Student: What surface does this antibody Fv cover on its target, the UPF0102 protein HMPREF9290_1074 from Bacillota?

The target is: MTTYKKTVGDFGEDLVEEYLRNKGYDILYRNFRKPFGEIDIIARIDEIVVFVEVKTRKNKYFANPSEAVTISKQQKIIKASQAYLMENDLTDSIIRFDVAEVIRVDWEINYIENAF

The starting design is: VH: QVQLVESGGGVVRPGRSLRLSCAASGFTFSNFDMNWVRQAPGKGLEWVAYISSDGSDIYYRDSVKGRFTISRDDSKNTLYLQMNSLRTEDTAVYYCARNGVPIANPDVRLHLLVVWGLGTTVTVSS VL: DIVMTQSPLSLSVTPGEPASISCRSSQSLVNSYGNILLDWYLQKPGHSPQLLIYLVDLRFSGVPDRFSGSGSGTEYTLKISRVEAEDVGVYYCMQGLQFPPTFGQGTKLEIK

This is the structural model for those sequences.
Amino acid sequence: MTTYKKTVGDFGEDLVEEYLRNKGYDILYRNFRKPFGEIDIIARIDEIVVFVEVKTRKNKYFANPSEAVTISKQQKIIKASQAYLMENDLTDSIIRFDVAEVIRVDWEINYIENAF
Amino acid sequence: QVQLVESGGGVVRPGRSLRLSCAASGFTFSNFDMNWVRQAPGKGLEWVAYISSDGSDIYYRDSVKGRFTISRDDSKNTLYLQMNSLRTEDTAVYYCARNGVPIANPDVRLHLLVVWGLGTTVTVSS
Amino acid sequence: DIVMTQSPLSLSVTPGEPASISCRSSQSLVNSYGNILLDWYLQKPGHSPQLLIYLVDLRFSGVPDRFSGSGSGTEYTLKISRVEAEDVGVYYCMQGLQFPPTFGQGTKLEIK
């Protein structure tokens, strides 16, 4: 049996992709993976390459510290971003790290630019 | 093609001044932090000075502080090092070096010296 | 200032054999985001330095996969699995955590 835990719950990522496209972003890549880290969505707006972490929250009132992007996760995303830029010859771009929170009760997106 | 080319080196007596230039091409110069790194004859690499992309942060190694001034002119895609009160121990090949990909959040700074110039030689001798 | 100490300072290797270069820092190189700001540079004879490995273990563009980096805490290693003639030069580790950025003394790699 193939594991599909990463594909289960991809609905939130699909919503964030559509949200970004509606805001004028170009989607460059999804689910970029390296042994040392992974990035959910990579997009571009103007001359900025944006690395997006997608997180699901139960509702807007539940503030669980474990739902934050941890320092360990931030480290992995930053490191994976550098690998992506080198592999795709994007060395003259400004980069930004965003967080998209998907609220499961109503499937709204709380989008945080420059989250870290 | 990304390129950095230094100029302005020469042979001078102690106490004199030189101004080094670094001409940048092939990238958006104003987006990148810049550095000077030097190498004395037969010795290792030694960082000298840093200037941020917007010019708001400037740092020097202690031995050149007050004598050297790093600056940039983004309209000319040029980095400068004004070297005053030169000493024999300042004799070195001087490289300009560009940091890696800029990150919009300045608190996430990765100090990588990704692009290096060809170097220009400064000799300070009596 | 953070002191970077390399060993050995000179290394003579038969072509096709492995090489290993150590770098020790006087303190942790971890920044506030958990990244370890330790890089490796190669200066070939008569040339400017070039970035080789960054963030401990990431190969820069065009660097052959026979080069690998590892380490944590204050101890770091650069390995070359099969040394080739083009690998001759001086290898430097560098910390980018604090101003001033500091280099190790360099390790000269020669072919026997």

Tutor: It covers one face of a helix, the edge of a nearby strand and the surrounding loops. All structures and changes in binding here are predictions, not measurements. Numbering is sequential along each chain and follows no antibody scheme. Each design is made from, and compared with, the best so far, called the incumbent.

Student: Heavy-chain Ala104, in CDR-H3, touches target Arg96 and shares a backbone hydrogen bond with target Ile95. Does Ala104 to Val bind more tightly than the start?

Tutor: Yes, it is predicted to, and it becomes the incumbent. Valine keeps those contacts and reaches target Asn114, probably filling spare room. Elsewhere, target Asp92 trades hydrogen bonding with heavy-chain Thr28 for a salt bridge with heavy-chain Arg98, which may also contribute.

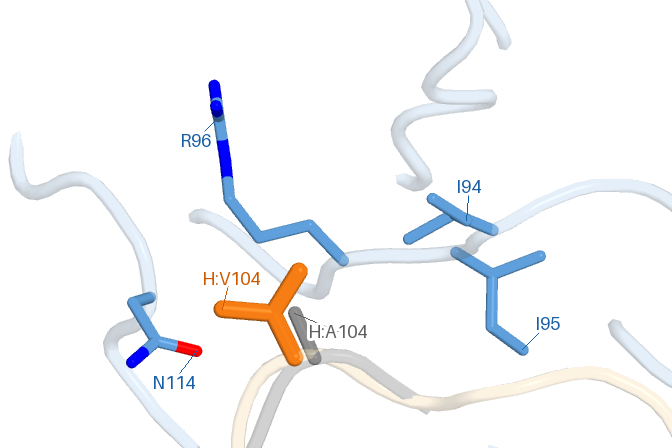
Heavy-chain Ala104 to Val, with the old side chain gray, the new one orange, and target Ile95, Arg96 and Asn114 blue. In every panel, a dashed line is a polar contact in that particular model; the text follows the consensus of the predictions, so the two can differ.

Student: Heavy-chain Asn105 rests against target Phe116, and its backbone hydrogen-bonds to target Asn114. Does Asn105 to Ser cost any binding?

Tutor: Yes, the predicted loss is large, so asparagine stays. The variant has no reliable placement on the target, but serine may be too short to cover the phenylalanine ring.

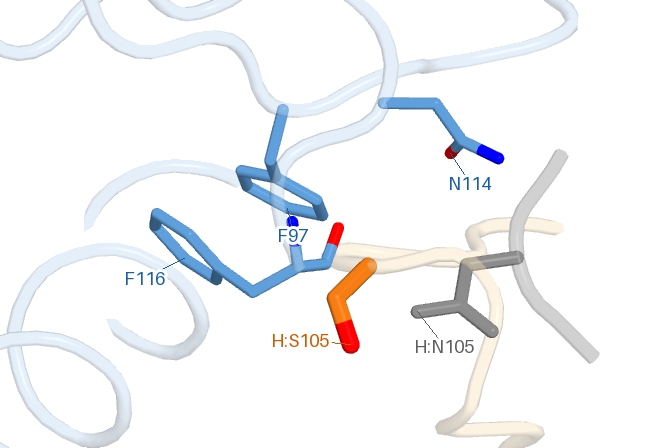
Heavy-chain Asn105 to Ser, laid onto the earlier design's pose, near target Phe97, Asn114 and Phe116.

Student: Light-chain Leu58, in CDR-L2, lies against target Phe36 and Lys79. Might Leu58 to Trp bind more poorly?

Tutor: Yes, much poorer binding is expected, and leucine remains. The new contacts are uncertain, though tryptophan's rigid double ring plausibly crowds the helix.

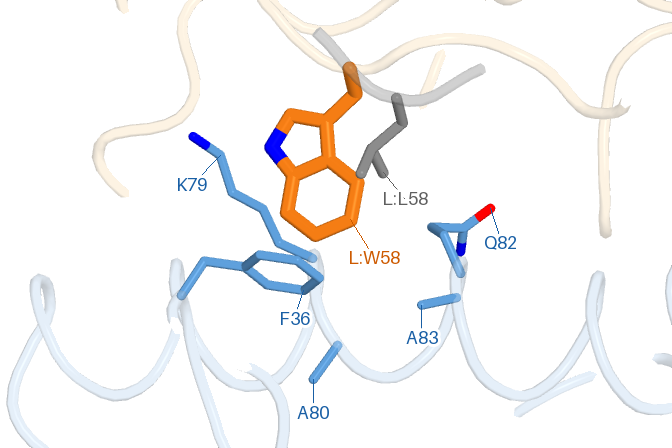
Light-chain Leu58 to Trp, beside target Phe36, Lys79 and Gln82.

Student: Light-chain Asn35, in CDR-L1, touches target Gln75 and hydrogen-bonds to its backbone. Does Asn35 to Tyr damage the interface?

Tutor: Yes, predicted binding suffers badly, so the mutation is dropped. No dependable bound structure emerges. Presumably a long aromatic side chain cannot reproduce the small amide's close hydrogen bond.

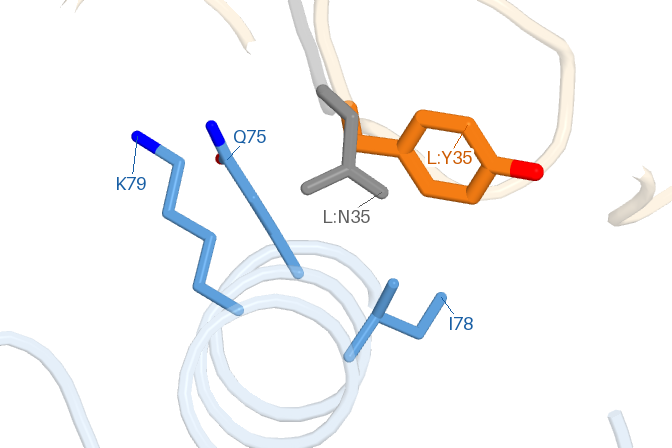
Light-chain Asn35 to Tyr, with target Gln75, Ile78 and Lys79.

Student: Heavy-chain Ile103 sits on target Ile95 and Phe97. Is the Ile103 to Leu design a better binder than the incumbent?

Tutor: No, it is computed to be far poorer, and isoleucine stays. Where the variant sits is unclear. The two residues are the same size but branch at different carbons, which suggests that this hydrophobic patch selects for shape.

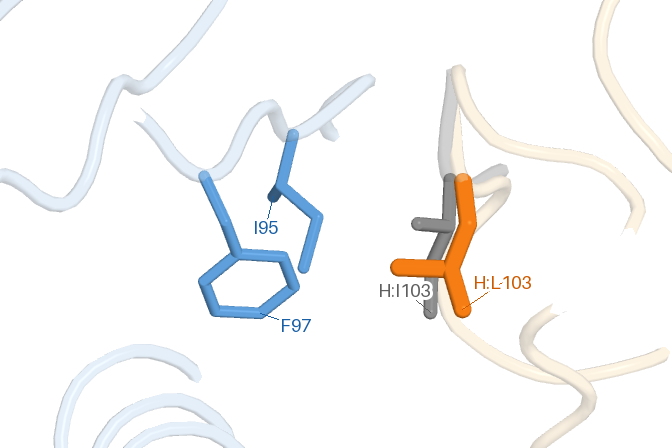
Heavy-chain Ile103 to Leu, next to target Ile95 and Phe97.

Student: Heavy-chain Val101 nestles among target Leu85, Thr91 and Ile95. Does Val101 to Leu make the association less stable?

Tutor: Yes, the modelled association is much less stable, so valine remains. Without a trustworthy structure, I can only infer that leucine overfills the space between helix and strand.

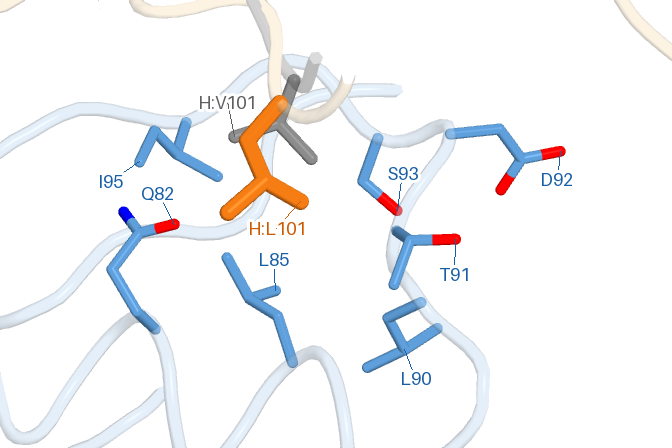
Heavy-chain Val101 to Leu, among target Leu85, Thr91 and Ile95.

Student: Heavy-chain Val108 contacts Ile78 on the target helix. Does Val108 to Ile bind more tightly than the incumbent?

Tutor: Yes, far more tightly by prediction, and it becomes the incumbent. Isoleucine still meets target Ile78 and adds target Phe97, while light-chain Leu55 now touches target Gln82. The extra carbon likely lets one side chain cover hydrophobic surface on both helix and strand.

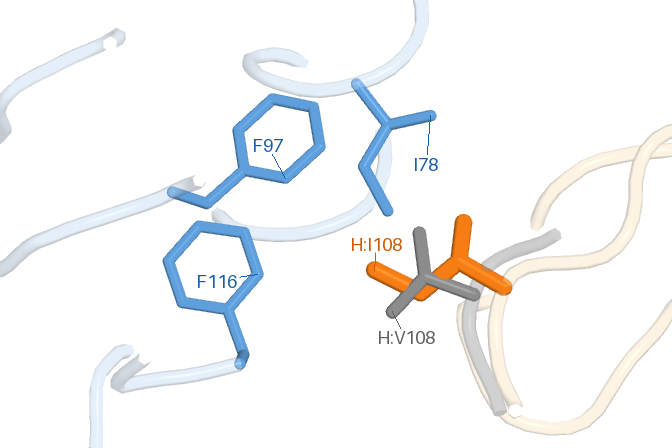
Heavy-chain Val108 to Ile, with target Ile78, Phe97 and Phe116.

Student: Light-chain Asn35 now touches target Gln75 and Ile78, still hydrogen-bonding to the Gln75 backbone. Does Asn35 to Leu cost us anything?

Tutor: Yes, predicted binding falls, so asparagine stays. Leucine touches both residues, but its side chain cannot hydrogen-bond, which probably explains the loss. The light-chain Leu55 contact with target Gln82 also goes, although heavy-chain Asn31 gains a hydrogen bond to target Glu47.

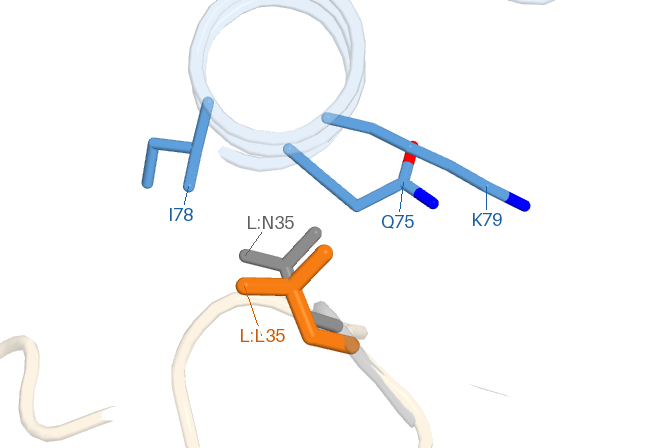
Light-chain Asn35 to Leu, beside target Gln75, Ile78 and Lys79.

Student: Heavy-chain Val104 leans on target Arg96 and pairs its backbone with target Ile95. Should we expect poorer binding from Val104 to Trp?

Tutor: Yes, the prediction is far poorer, and valine is kept. Tryptophan preserves those contacts and adds target Ile48, Ile94 and Asn114, so contacts alone don't explain it. With valine ahead of both alanine and tryptophan, the position seems to prefer moderate bulk.

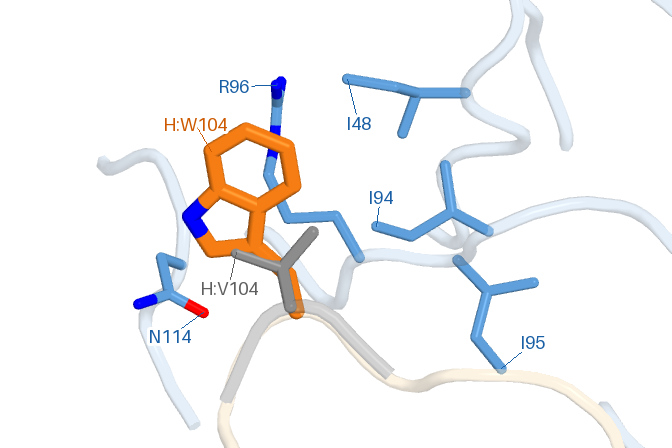
Heavy-chain Val104 to Trp, with target Ile48, Ile94, Ile95, Arg96 and Asn114.

Student: In this incumbent, heavy-chain Asn105 touches only target Phe116. Does Asn105 to Ser harm the interface here?

Tutor: Yes, computed binding again drops sharply, and the incumbent stands. The variant's position is unresolved, so lost contact with the ring remains a guess.

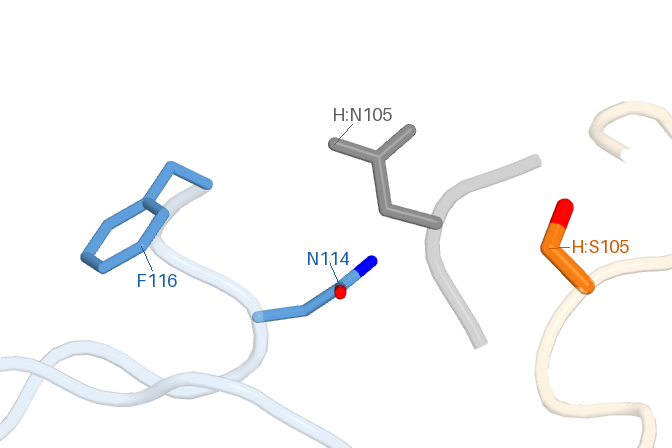
Heavy-chain Asn105 to Ser, superimposed on the earlier design's pose, near target Asn114 and Phe116.

Student: Heavy-chain Leu110 presses against target Gln82. Does Leu110 to Gln make a better binder?

Tutor: No, it is predicted to be much poorer, so leucine stays. Glutamine makes no lasting contact with the target. Its polar amide probably favors water over the spot that leucine fills.

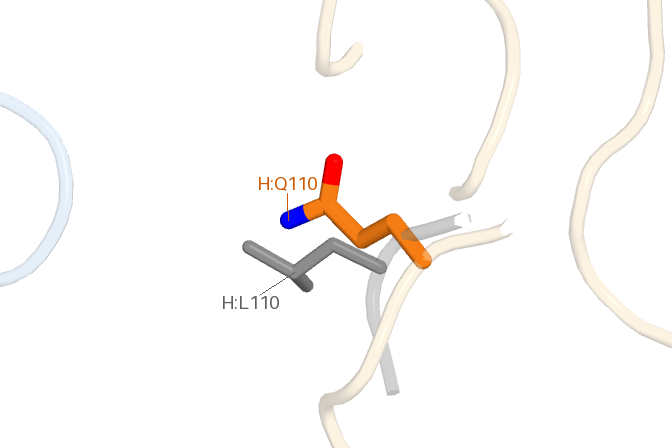
Heavy-chain Leu110 to Gln, with the old binder laid onto the new pose and no target residue close enough to draw.

Student: Heavy-chain Leu112, also in CDR-H3, has no consistent contact with the target. Does Leu112 to Tyr destabilize the association?

Tutor: No, the modelled association becomes more stable, making this the incumbent. Tyrosine hydrogen-bonds to target Gln82, and heavy-chain Val104 touches target Asn114 again. The ring likely carries its hydroxyl far enough to meet a polar partner that leucine cannot use.

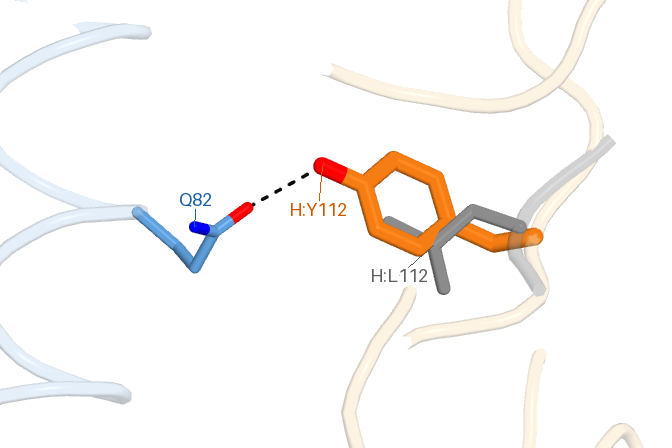
Heavy-chain Leu112 to Tyr, with target Gln82.

Student: Light-chain Leu58 still meets target Phe36 and Lys79. Does Leu58 to Phe tighten binding?

Tutor: No, predicted binding is weaker, and leucine remains. Phenylalanine keeps target Phe36 but exchanges Lys79 for Gln82, Ala83 and Met86. Light-chain Asn35 loses its hydrogen bond, light-chain Tyr54 switches its own from the backbone of target Gln82 to the side chain, and heavy-chain Val104 leaves target Asn114. As with tryptophan, a ring here may disturb how the light chain sits.

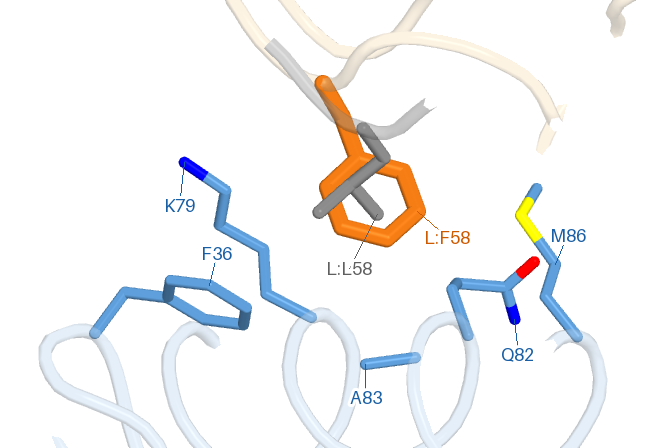
Light-chain Leu58 to Phe, among target Phe36, Lys79, Gln82, Ala83 and Met86.

Student: With heavy-chain Tyr112 in place, heavy-chain Asn105 still rests on target Phe116. Is there a cost to Asn105 to Ser now?

Tutor: Yes, binding is predicted to fall, though less steeply than before, so asparagine stays. Serine's backbone hydrogen-bonds to target Asn114, but the Phe116 contact is gone, supporting the idea that serine is too short.

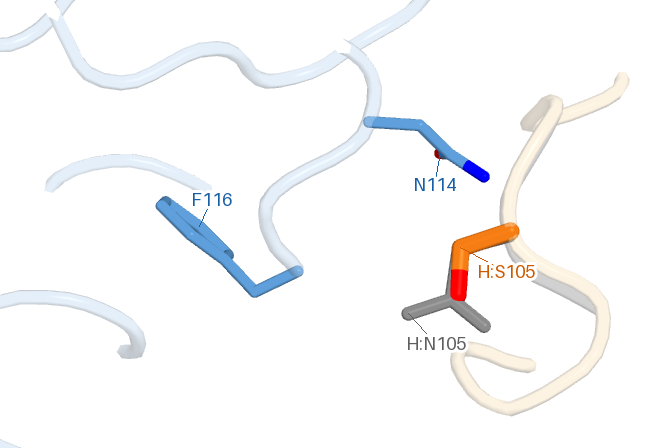
Heavy-chain Asn105 to Ser, beside target Asn114 and Phe116.

Student: Heavy-chain Val101 still touches target Leu85, Thr91 and Ile95. Might Val101 to Thr bind more poorly?

Tutor: No, similar binding is expected, and the incumbent keeps valine. Threonine retains target Leu85 and Ile95 but not Thr91, and heavy-chain Val104 loses target Asn114. Threonine shares valine's compact branched shape, unlike leucine, so shape seems to matter more here than polarity.

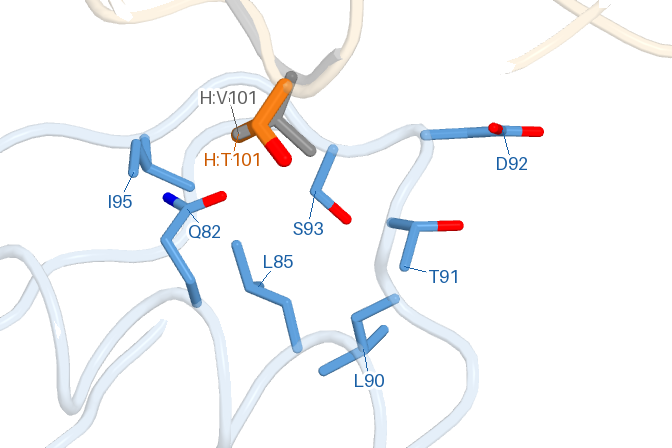
Heavy-chain Val101 to Thr, among target Leu85, Thr91 and Ile95.

Student: Heavy-chain Val114, near the base of CDR-H3, makes no sustained target contact. Does Val114 to Leu damage the interface?

Tutor: No, predicted binding benefits, and the mutation is kept. Leucine reaches target Thr91, and light-chain Leu58 adds a contact with target Gln82. The longer side chain probably closes a gap beside the target loop.

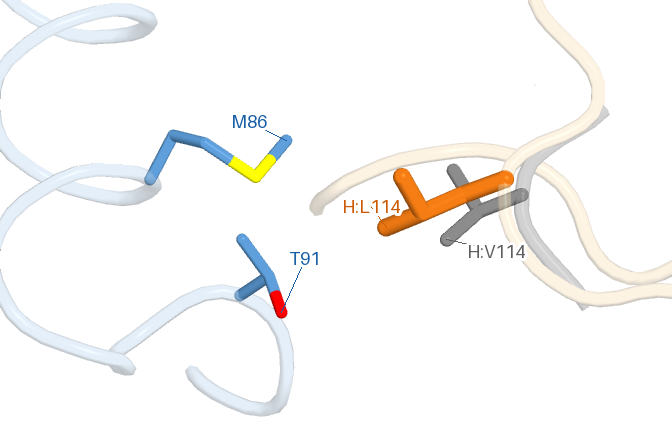
Heavy-chain Val114 to Leu, near target Met86 and Thr91.

Student: Which design comes out best overall?

Tutor: The one combining heavy-chain Ala104 to Val, Val108 to Ile, Leu112 to Tyr and Val114 to Leu. It is predicted to bind far better than the start, with a confidently modelled interface.

Its sequence is: VH: QVQLVESGGGVVRPGRSLRLSCAASGFTFSNFDMNWVRQAPGKGLEWVAYISSDGSDIYYRDSVKGRFTISRDDSKNTLYLQMNSLRTEDTAVYYCARNGVPIVNPDIRLHYLLVWGLGTTVTVSS VL: DIVMTQSPLSLSVTPGEPASISCRSSQSLVNSYGNILLDWYLQKPGHSPQLLIYLVDLRFSGVPDRFSGSGSGTEYTLKISRVEAEDVGVYYCMQGLQFPPTFGQGTKLEIK

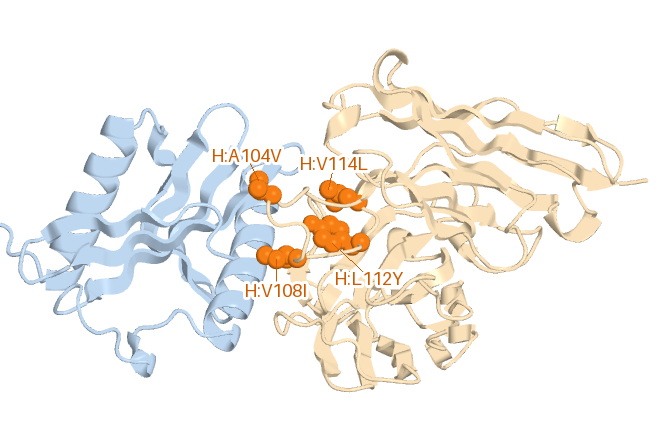
The whole final complex, with the target pale blue, the binder pale orange and side chains that differ from the start as orange spheres.

Student: What does this target want from a binder?

Tutor: The predictions favor a CDR-H3 that pairs its backbone with target Ile95 and fits closely between strand and helix. On the heavy chain, that means valine or threonine at 101, isoleucine at 103 and 108, valine at 104, and asparagine at 105 against target Phe116. Heavy-chain Leu110 and Leu114 supply further packing, with Tyr112 hydrogen-bonding to target Gln82.

They also favor light-chain Asn35 for its hydrogen bond to the helix backbone, and light-chain Leu58 beside target Phe36. Modelled salt bridges join heavy-chain Arg98 to target Asp92 and light-chain Asp57 to target Lys79, though no mutation tests them directly.

They disfavor aromatic rings at light-chain 35 and 58 or heavy-chain 104, leucine at light-chain 35 or heavy-chain 101 and 103, serine at heavy-chain 105, and glutamine at heavy-chain 110. Extra reach appears to help where there is room for it, while close-fitting positions need their shape preserved.